# Mutations in a minibinder against a STAS domain-containing protein

The target is a STAS domain-containing protein from Planctomycetaceae.

Target sequence: MSTLQCTEPQTSLRVIELLSLPSEEIDAQFRQMEEVEIIDFGHVESVTSWFIASLAKSLLERTSSSPELQIVSTTDQVQRTLTACGLSEFIN

Starting binder sequence: SSLEAKRKFLNSFIDALVKNPGVSENSLQVFVVVFADLLEAKDVLEQLEKKREKLKKDPNASERSIRIVERLIEMFKEYVEELENQ

In silico complex, binder last:
């Protein structure tokens, strides 16, 4: 019973795993952002403008019922990109 | 990716900005910086002006929606000029 399959919403999103997917699957992952609490940039050295735009759009579409969001494990380069795009408020 | 896909994405981003009642200058900044890199400046401005005209002709469009698009045009032109001067 304790190992039964659960359909829990994803609370942590690993960006490195997203970057390995086709663009259309990345969009599907972003549509599941409502329950995400952590966006983890571990092992990510840089991101494209397309990815940042997709992320930002999904953040604009989150409802007030979504949990607080944190962006973690960013390199200096990723932090500069996020800051230049006005997303620094989420960086921990 | 094709130019048409980028234009559709740009327009969907504008719609998300207009729809969000809590949109901030930071959200507009994301648009400006990202789309200055993703598309030719001429293309971005053309799409913004088309949206502005569409909203001005739409009797159901809010004054707020028009002001957001006008602010984006203003910020985008300033940002592109800054890039060209670097």
């Amino acid at each position: 019973m304790s190992t039964l399959q659960c359909t829990e919403p994803q609370t942590s999103l690993r960006v490195i795993e997203l970057l390995s997917l086709p663009s259309e699957e990345i969009d599907a992952q972003f549509r599941q952002m409502e329950e995400v609490e952590i966006i983890d940039f571990g092992h990510v050295e840089s991101v494209t403008s397309w990815f940042i735009a997709s992320l930002a759009k999904s953040l604009l579409e989150r409802t007030s019922s979504s949990p607080e969001l944190q962006i973690v494990s960013t390199t200096d380069q990723v932090q500069r990109t996020l800051t230049a795009c006005g997303l620094s408020e989420f960086i921990n | 990716s094709s130019l048409e896909a980028k234009r559709k994405f740009l327009n969907s981003f504008i719609d998300a900005l207009v729809k969000n009642p809590g949109v901030s200058e930071n959200s507009l900044q994301v648009f400006v910086v990202v789309f200055a890199d993703l598309l030719e400046a001429k293309d971005v401005l053309e799409q913004l002006e088309k949206k502005r005209e569409k909203l001005k002709k739409d009797p159901n469009a809010s004054e707020r929606s028009i002001r957001i698009v006008e602010r984006l045009i203003e910020m985008f032109k300033e940002y592109v000029e800054e890039l060209e001067n670097q």

All structures and outcomes here are computed predictions, unconfirmed by experiment.

## N26F and D37V

The starting binder serves as the template, meaning the best design so far. In its second helix, N26F replaces an asparagine that grazes target C85, G86 and E89, and D37V replaces an aspartate hydrogen-bonded to target S49. Should the binder carry both mutations, its predicted affinity will fall, so neither is kept. The mutant cannot be placed reliably on the target. Valine's inability to form a side-chain hydrogen bond may contribute, as may the bulk of F26.

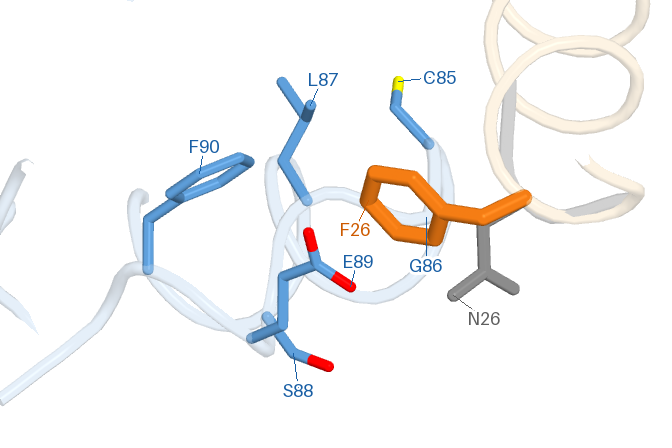
N26F near target C85, G86, L87, S88, E89 and F90, with the mutant overlaid on the template's pose (old side chain gray, new orange, target residues blue). Only one of the repeated predictions is pictured each time, with dashes for its possible hydrogen bonds; the text follows the consensus of the predictions, so the two can differ.

## S12W and N20F

Binder S12, in the first helix, lightly touches target K57, while N20, in the following loop, hydrogen-bonds to the backbone of target L60. Our calculations indicate that S12W with N20F disfavors complex formation, and the template stands. No dependable binding arrangement emerges. The loop may miss its polar side chain, or either new ring may be hard to accommodate.

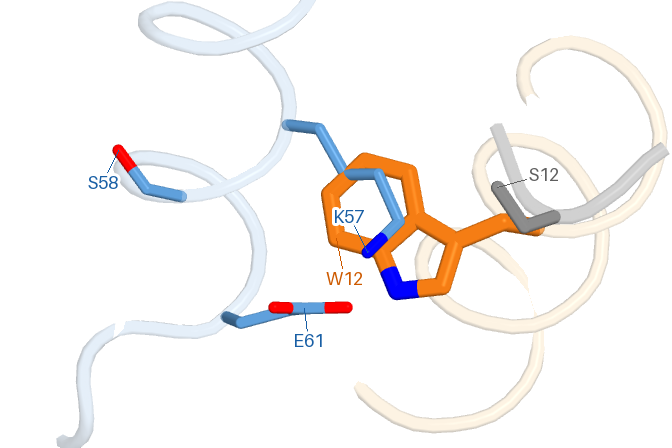
S12W overlaid on the template's pose, beside target K57, S58 and E61.

## F13Q and L38W

Binder F13 lies along a target helix, against A53, A56, K57 and L60, and binder L38 rests on target S49 and W50. If the binder is given F13Q and L38W, it is expected to bind far worse, and both are discarded. The mutant's position on the target is uncertain. Polar glutamine is plausibly a poor cover for this largely nonpolar surface, although the large tryptophan could share the blame.

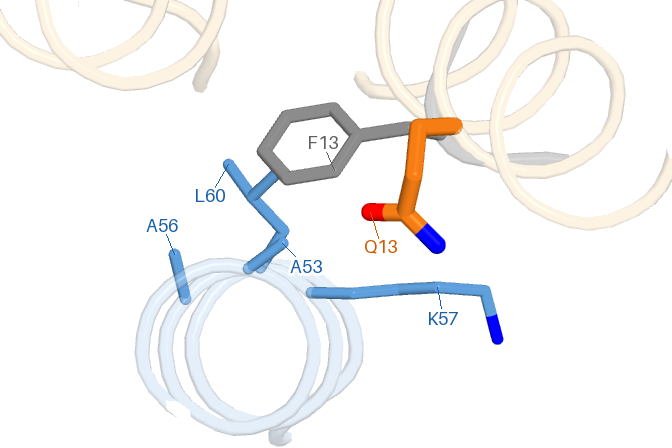
F13Q overlaid on the template's pose, with target A53, A56, K57 and L60.

## F9V

This mutation shrinks binder F9, whose ring contacts target W50, A53, S54 and K57. Should the binder carry F9V, its computed affinity will drop, so phenylalanine stays. No trustworthy complex is obtained, but a short, β-branched valine probably cannot span the same surface, and it is also less suited to a helix.

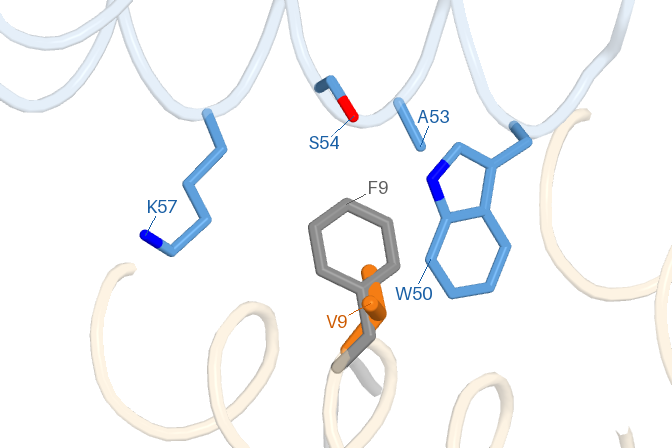
F9V overlaid on the template's pose, with target W50, A53, S54 and K57.

## S1D, V33T and L38N

The binder's N-terminal S1 skims target W50, its V33 sits against target C85, and its L38 meets target S49 and W50. Our calculations indicate that S1D, V33T and L38N together are roughly neutral toward complex formation, and they are not adopted.

Binder D1 hydrogen-bonds to target S23 but approaches the like charge of target E24. Binder N38 hydrogen-bonds to target S49 and still meets W50, while binder T33 has no lasting contact. Elsewhere, binder F35 reaches target W50 as binder V30, V34 and D37 lose some packing. The gains and losses may simply cancel.

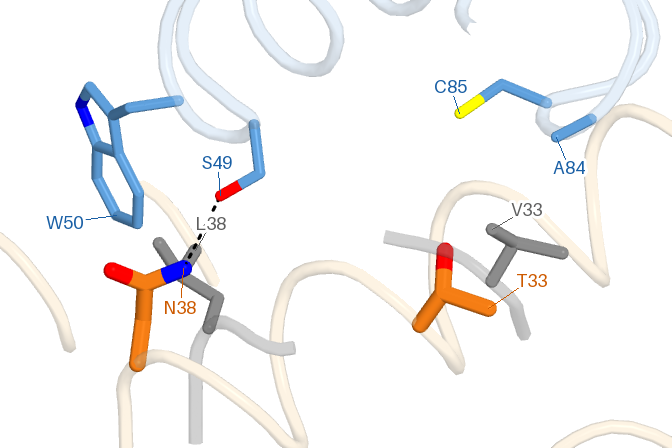
L38N and V33T with target S49, W50, A84 and C85.

## F13M and V30A

F13M removes the binder ring that covers target A53, A56, K57 and L60. V30A trims a second-helix side chain nestled among target A56, C85, G86 and L87. If the binder is given both, it is predicted to bind much more weakly, and the template is retained. Without a reliable pose the cause is uncertain, though flexible methionine may substitute poorly for a broad, rigid ring.

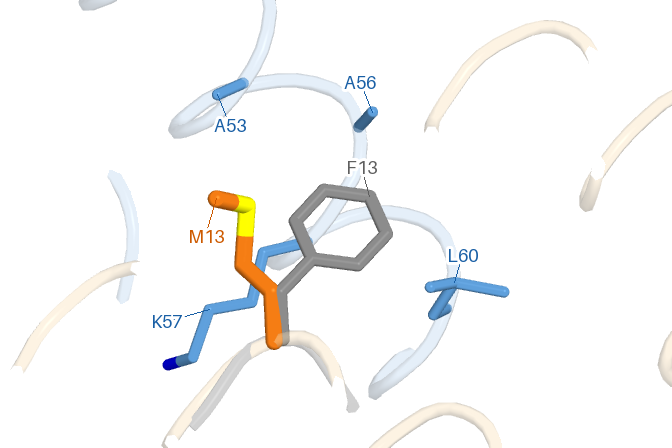
F13M overlaid on the template's pose, with target A53, A56, K57 and L60.

## L17F and L38T

Binder L17, in the first helix, leans on target L60, and binder L38 on target S49 and W50. Should the binder carry L17F and L38T, its modelled affinity will decline, so both leucines remain. The new contacts cannot be assigned with confidence. Crowding by the ring and the low helix propensity of threonine are both possible explanations.

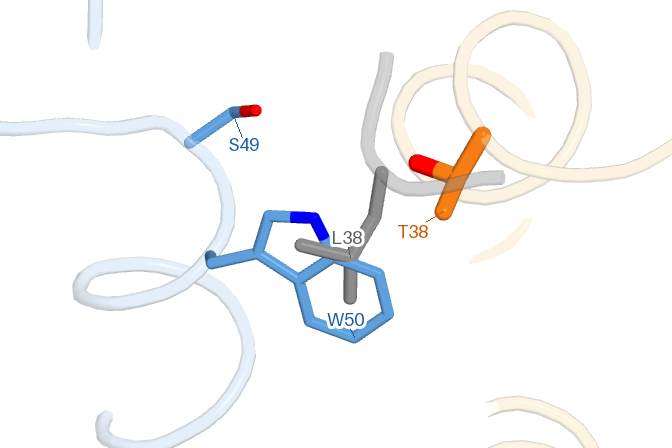
L38T with target S49 and W50.

## L38F

Here phenylalanine replaces the binder leucine next to target S49 and W50. Our calculations indicate that L38F favors complex formation, and the mutant becomes the template. Binder F38 keeps those partners and extends to target A53. Binder F9 trades target W50 for D27, while binder F13 and V34 release target A53 and S49, respectively. The larger nonpolar face probably fills the space beside the target's tryptophan better than leucine does.

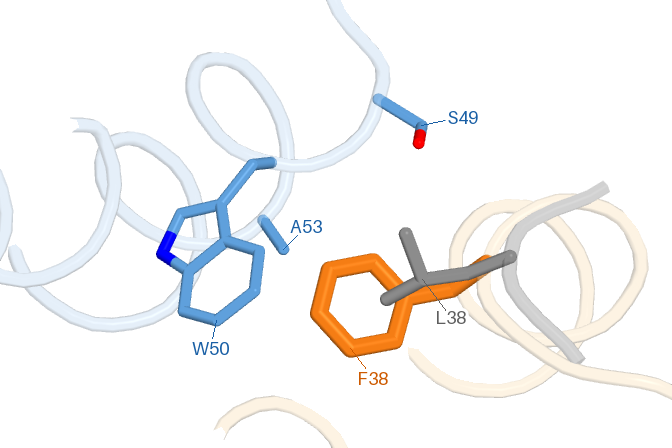
L38F with target S49, W50 and A53.

## S1P

In this template, binder S1 makes no persistent contact with the target. If the binder is given S1P, it is expected to bind far worse, so serine is retained. Yet the proline settles against target W50, and binder F9 regains that same residue. These contacts do not explain the loss.

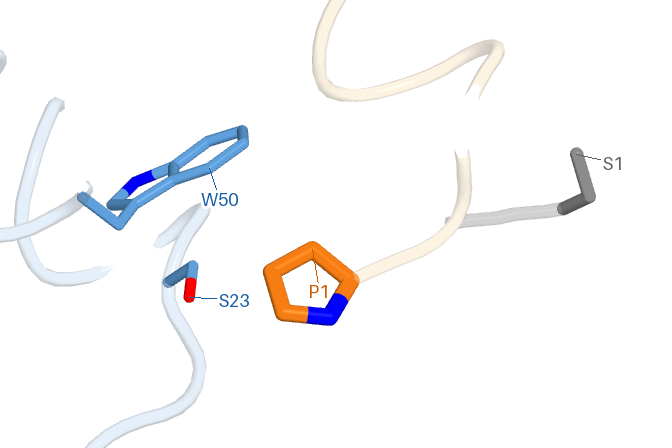
S1P near target S23 and W50, with the template overlaid on the mutant's pose.

## F9M

Binder F9 now touches target D27, A53, S54 and K57. Should the binder carry F9M, its predicted affinity will fall steeply, and the mutation is set aside. The mutant has no well-defined placement. With the neighboring side chains of this template, the rigid ring may provide support that methionine cannot.

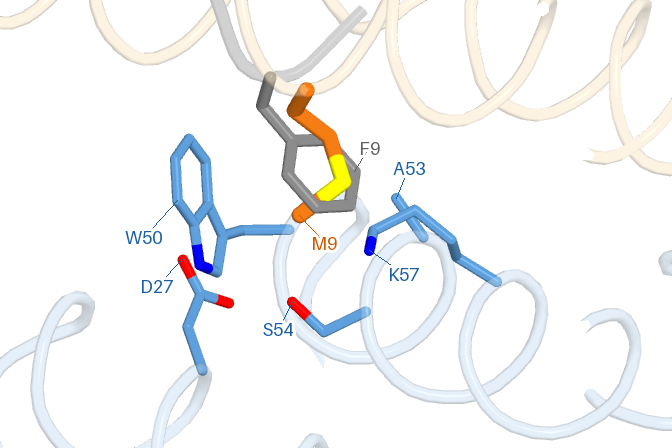
F9M with target D27, W50, A53, S54 and K57.

## F9L, S27F and F38M

F9L removes the binder ring against target D27, A53, S54 and K57, and F38M the ring against target S49, W50 and A53. S27F enlarges a second-helix residue that only brushes target L60. Our calculations indicate that the combination favors complex formation, and all three mutations enter the template.

Binder F27 covers a hydrophobic patch formed by target A56, L59, L60 and F90. Binder L9 meets target W50, A53 and K57, and binder M38 retains target S49 and W50. Binder A5, S12 and F13 also gain packing, while V34 loses its contact with target C85. Burial of the patch is a plausible source of the gain, but no mutation is tested separately.

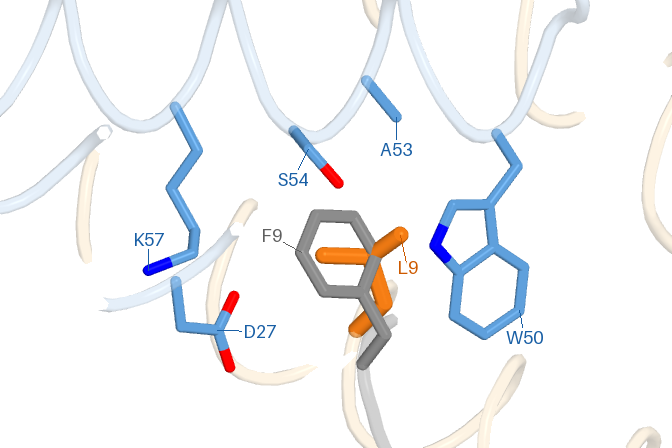
F9L with target D27, W50, A53, S54 and K57.

## F13L

Leucine replaces binder F13, which again spans target A53, A56, K57 and L60. If the binder is given F13L, it is predicted to bind far worse, so the ring stays. Binder L13 reaches only target K57. Although binder V30 gains target C85, other contacts disappear, including a hydrogen bond from binder N26 to the backbone of target G86. This single mutation suggests that hydrophobicity alone is insufficient and that the ring's size and shape matter.

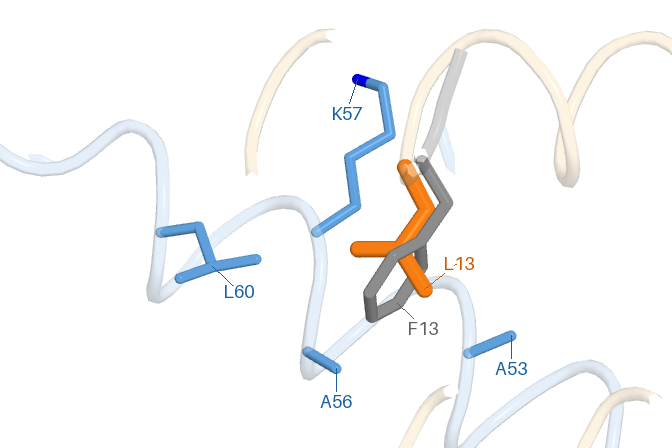
F13L with target A53, A56, K57 and L60.

## S1P and L9M

Binder S1 lacks a stable partner, while binder L9 lies against target W50, A53 and K57. Should the binder carry S1P and L9M, its computed affinity will rise, and this mutant is the new template.

Binder P1 rests on target S23 and W50, and binder M9 adds target D27 and S54 to the leucine's contacts. Binder S12 switches from packing to a hydrogen bond with target K57, while binder K6 and Q29 lose packing. Both P1 and M9 are strongly unfavorable when introduced singly into the previous template. Their value therefore seems to depend on each other, or on the presence of binder F27 and M38.

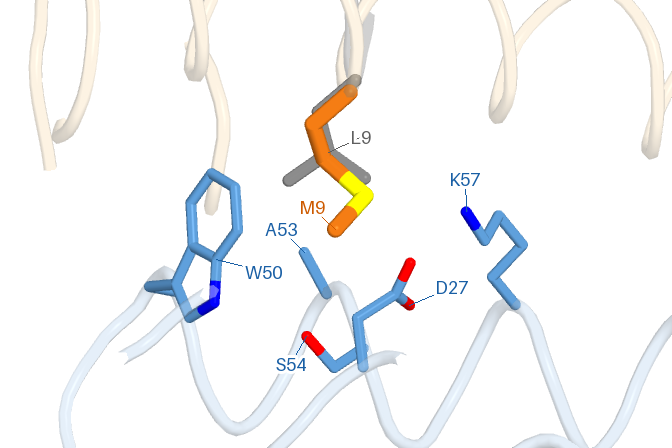
L9M with target D27, W50, A53, S54 and K57.

## F13N and V30I

F13N puts a small amide where the binder covers target A53, A56, K57 and L60. V30I enlarges a residue that touches target A56 and L87 and shares a main-chain hydrogen bond with target C85. Our calculations indicate that the pair strongly disfavors complex formation, leaving the template unchanged.

Binder N13 only grazes target A53, A56 and K57, and binder I30 lies against target G86 and L87. Binder V34 and F35 gain packing as M9 and N26 lose some. Given the result for F13L, the missing ring is the likelier cause, though isoleucine may contribute.

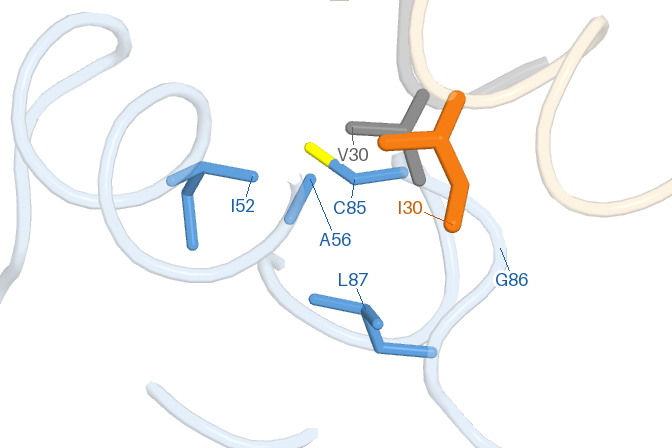
V30I with target I52, A56, C85, G86 and L87.

## V30G and K42R

V30G deletes the binder side chain facing target A56 and L87, and K42R alters a third-helix residue with no regular target contact. If the binder is given both, it is expected to bind about as well as before, and the template is kept. Binder G30 scarcely meets target C85 and G86, and binder R42 remains unengaged. Binder V34 picks up target A53 and C85, perhaps offsetting the missing valine and the contacts lost by binder N26 and V33.

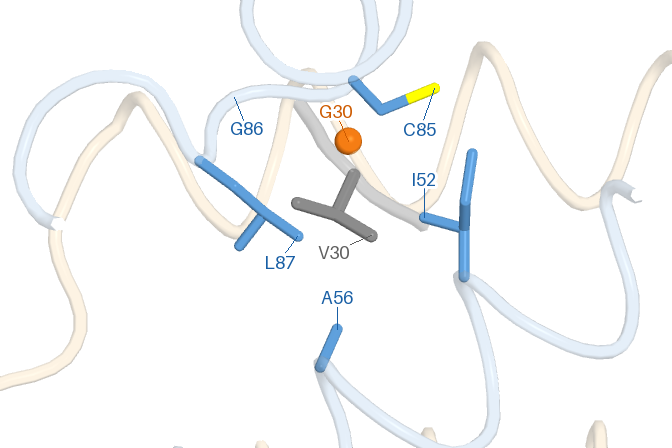
V30G with target I52, A56, C85, G86 and L87.

## E4K

This mutation reverses the charge of binder E4, a first-helix residue without a consistent target partner. Should the binder carry E4K, its predicted affinity will hold roughly steady, and glutamate is retained. Binder K4 likewise finds no partner, although binder K6 returns to target W50. The charge probably sits too far from the interface to matter.

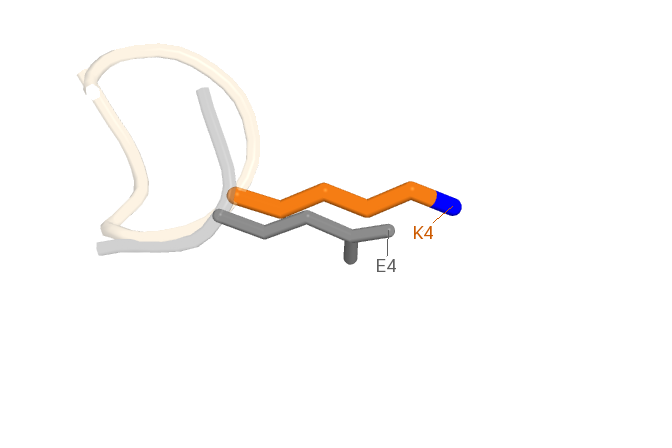
E4K, with no target residue near enough to be drawn.

## V30F and M38Y

Aromatic rings replace binder V30, beside target A56, C85 and L87, and binder M38, beside target S49 and W50. Our calculations indicate that V30F with M38Y strongly disfavors complex formation, and neither is carried forward. The bound geometry is unresolved. A ring at binder position 30 may not fit where the two backbones approach closely, and the tyrosine hydroxyl could carry a cost of its own.

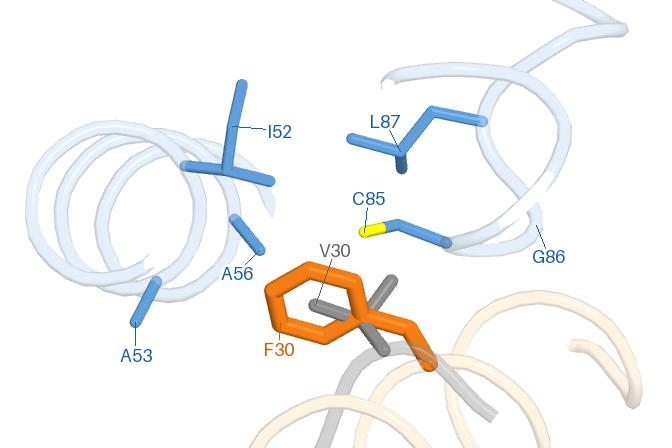
V30F with target I52, A53, A56, C85, G86 and L87.

## P1G and F35L

Binder P1 contacts target S23 and W50, whereas binder F35, in the second helix, just reaches target A53. If the binder is given P1G and F35L, it is predicted to bind much worse, so the template stands. Neither new residue holds a target contact, binder A5 leaves target W50, and binder N26 loses its hydrogen bond and packing with target G86. A more flexible terminus may uncover the tryptophan, or leucine may alter the binder's internal packing.

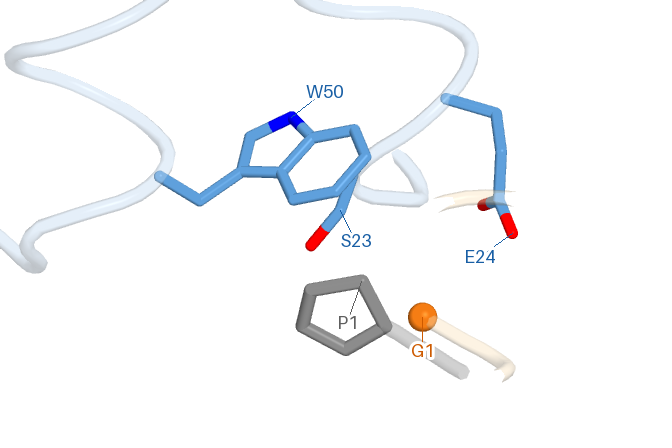
P1G with target S23, E24 and W50.

## N20S and G22R

Both mutations lie in the loop between the binder's first two helices. There N20 hydrogen-bonds to the backbone of target L60, and G22 has no sustained contact. Should the binder carry N20S and G22R, its modelled affinity will rise, and both are adopted.

Binder S20 preserves the hydrogen bond and also presses against target L60. Binder R22 lies along target L60 and R62 and hydrogen-bonds to the backbone of target R62 and T63. Binder N26 moves its hydrogen bond from target G86 to E89, and binder Q29 regains target C85. Arginine's length and hydrogen-bond donors plausibly suit this target loop, although its effect cannot be separated from that of serine.

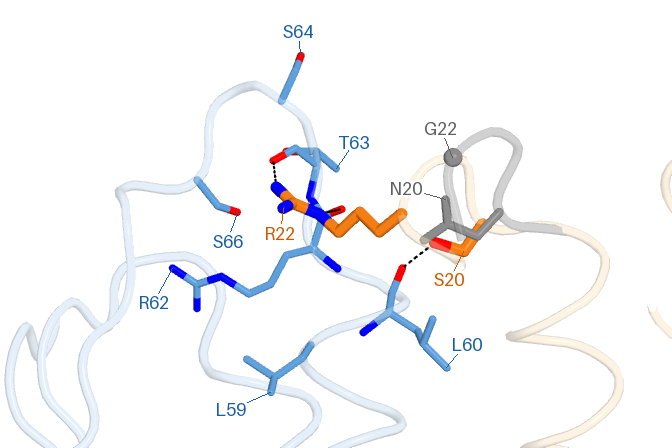
G22R and N20S with target L59, L60, R62, T63, S64 and S66, the previous template overlaid on the mutant's pose.

## S1P, F9M, N20S, G22R, S27F and L38M combined

This last mutant is the best design overall and is predicted to bind far better than the starting binder, with a confidently modelled interface.

Final binder sequence: PSLEAKRKMLNSFIDALVKSPRVSENFLQVFVVVFADMLEAKDVLEQLEKKREKLKKDPNASERSIRIVERLIEMFKEYVEELENQ

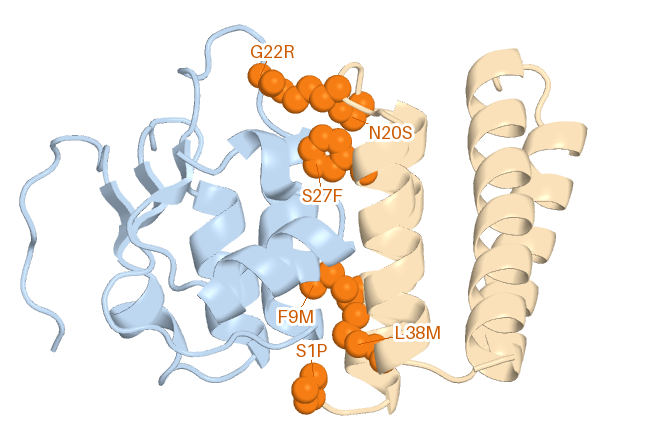
The final complex, with the target pale blue, the binder pale orange and side chains that differ from the start as orange spheres.

The predictions favor a binder that covers the target helix from S49 to L60 with nonpolar side chains. The clearest preference is for phenylalanine at binder position 13, since every mutant lacking it fares far worse. Binder A16, L17 and F27 surround target L60, with F27 extending to target L59 and F90. Around target W50, the favored combination is binder P1, A5, M9 and M38. Position 9 appears to need a sizeable hydrophobic residue, but the choices at positions 1 and 9 depend on the surrounding sequence.

At the edges, the predictions favor hydrogen-bonding side chains: binder S12 to target K57, binder S20 and R22 to the target backbone at L60, R62 and T63, binder N26 to target E89, binder Q29 to the backbone of target A84, and binder D37 to target S49. Binder position 30, close to target C85, appears to accept valine or even glycine.

The predictions argue against replacing binder F13 or shortening position 9 to valine. More tentatively, because the mutations come in pairs, they disfavor rings at binder positions 20, 26 and 30, a nonpolar residue at 37, and glycine in place of P1.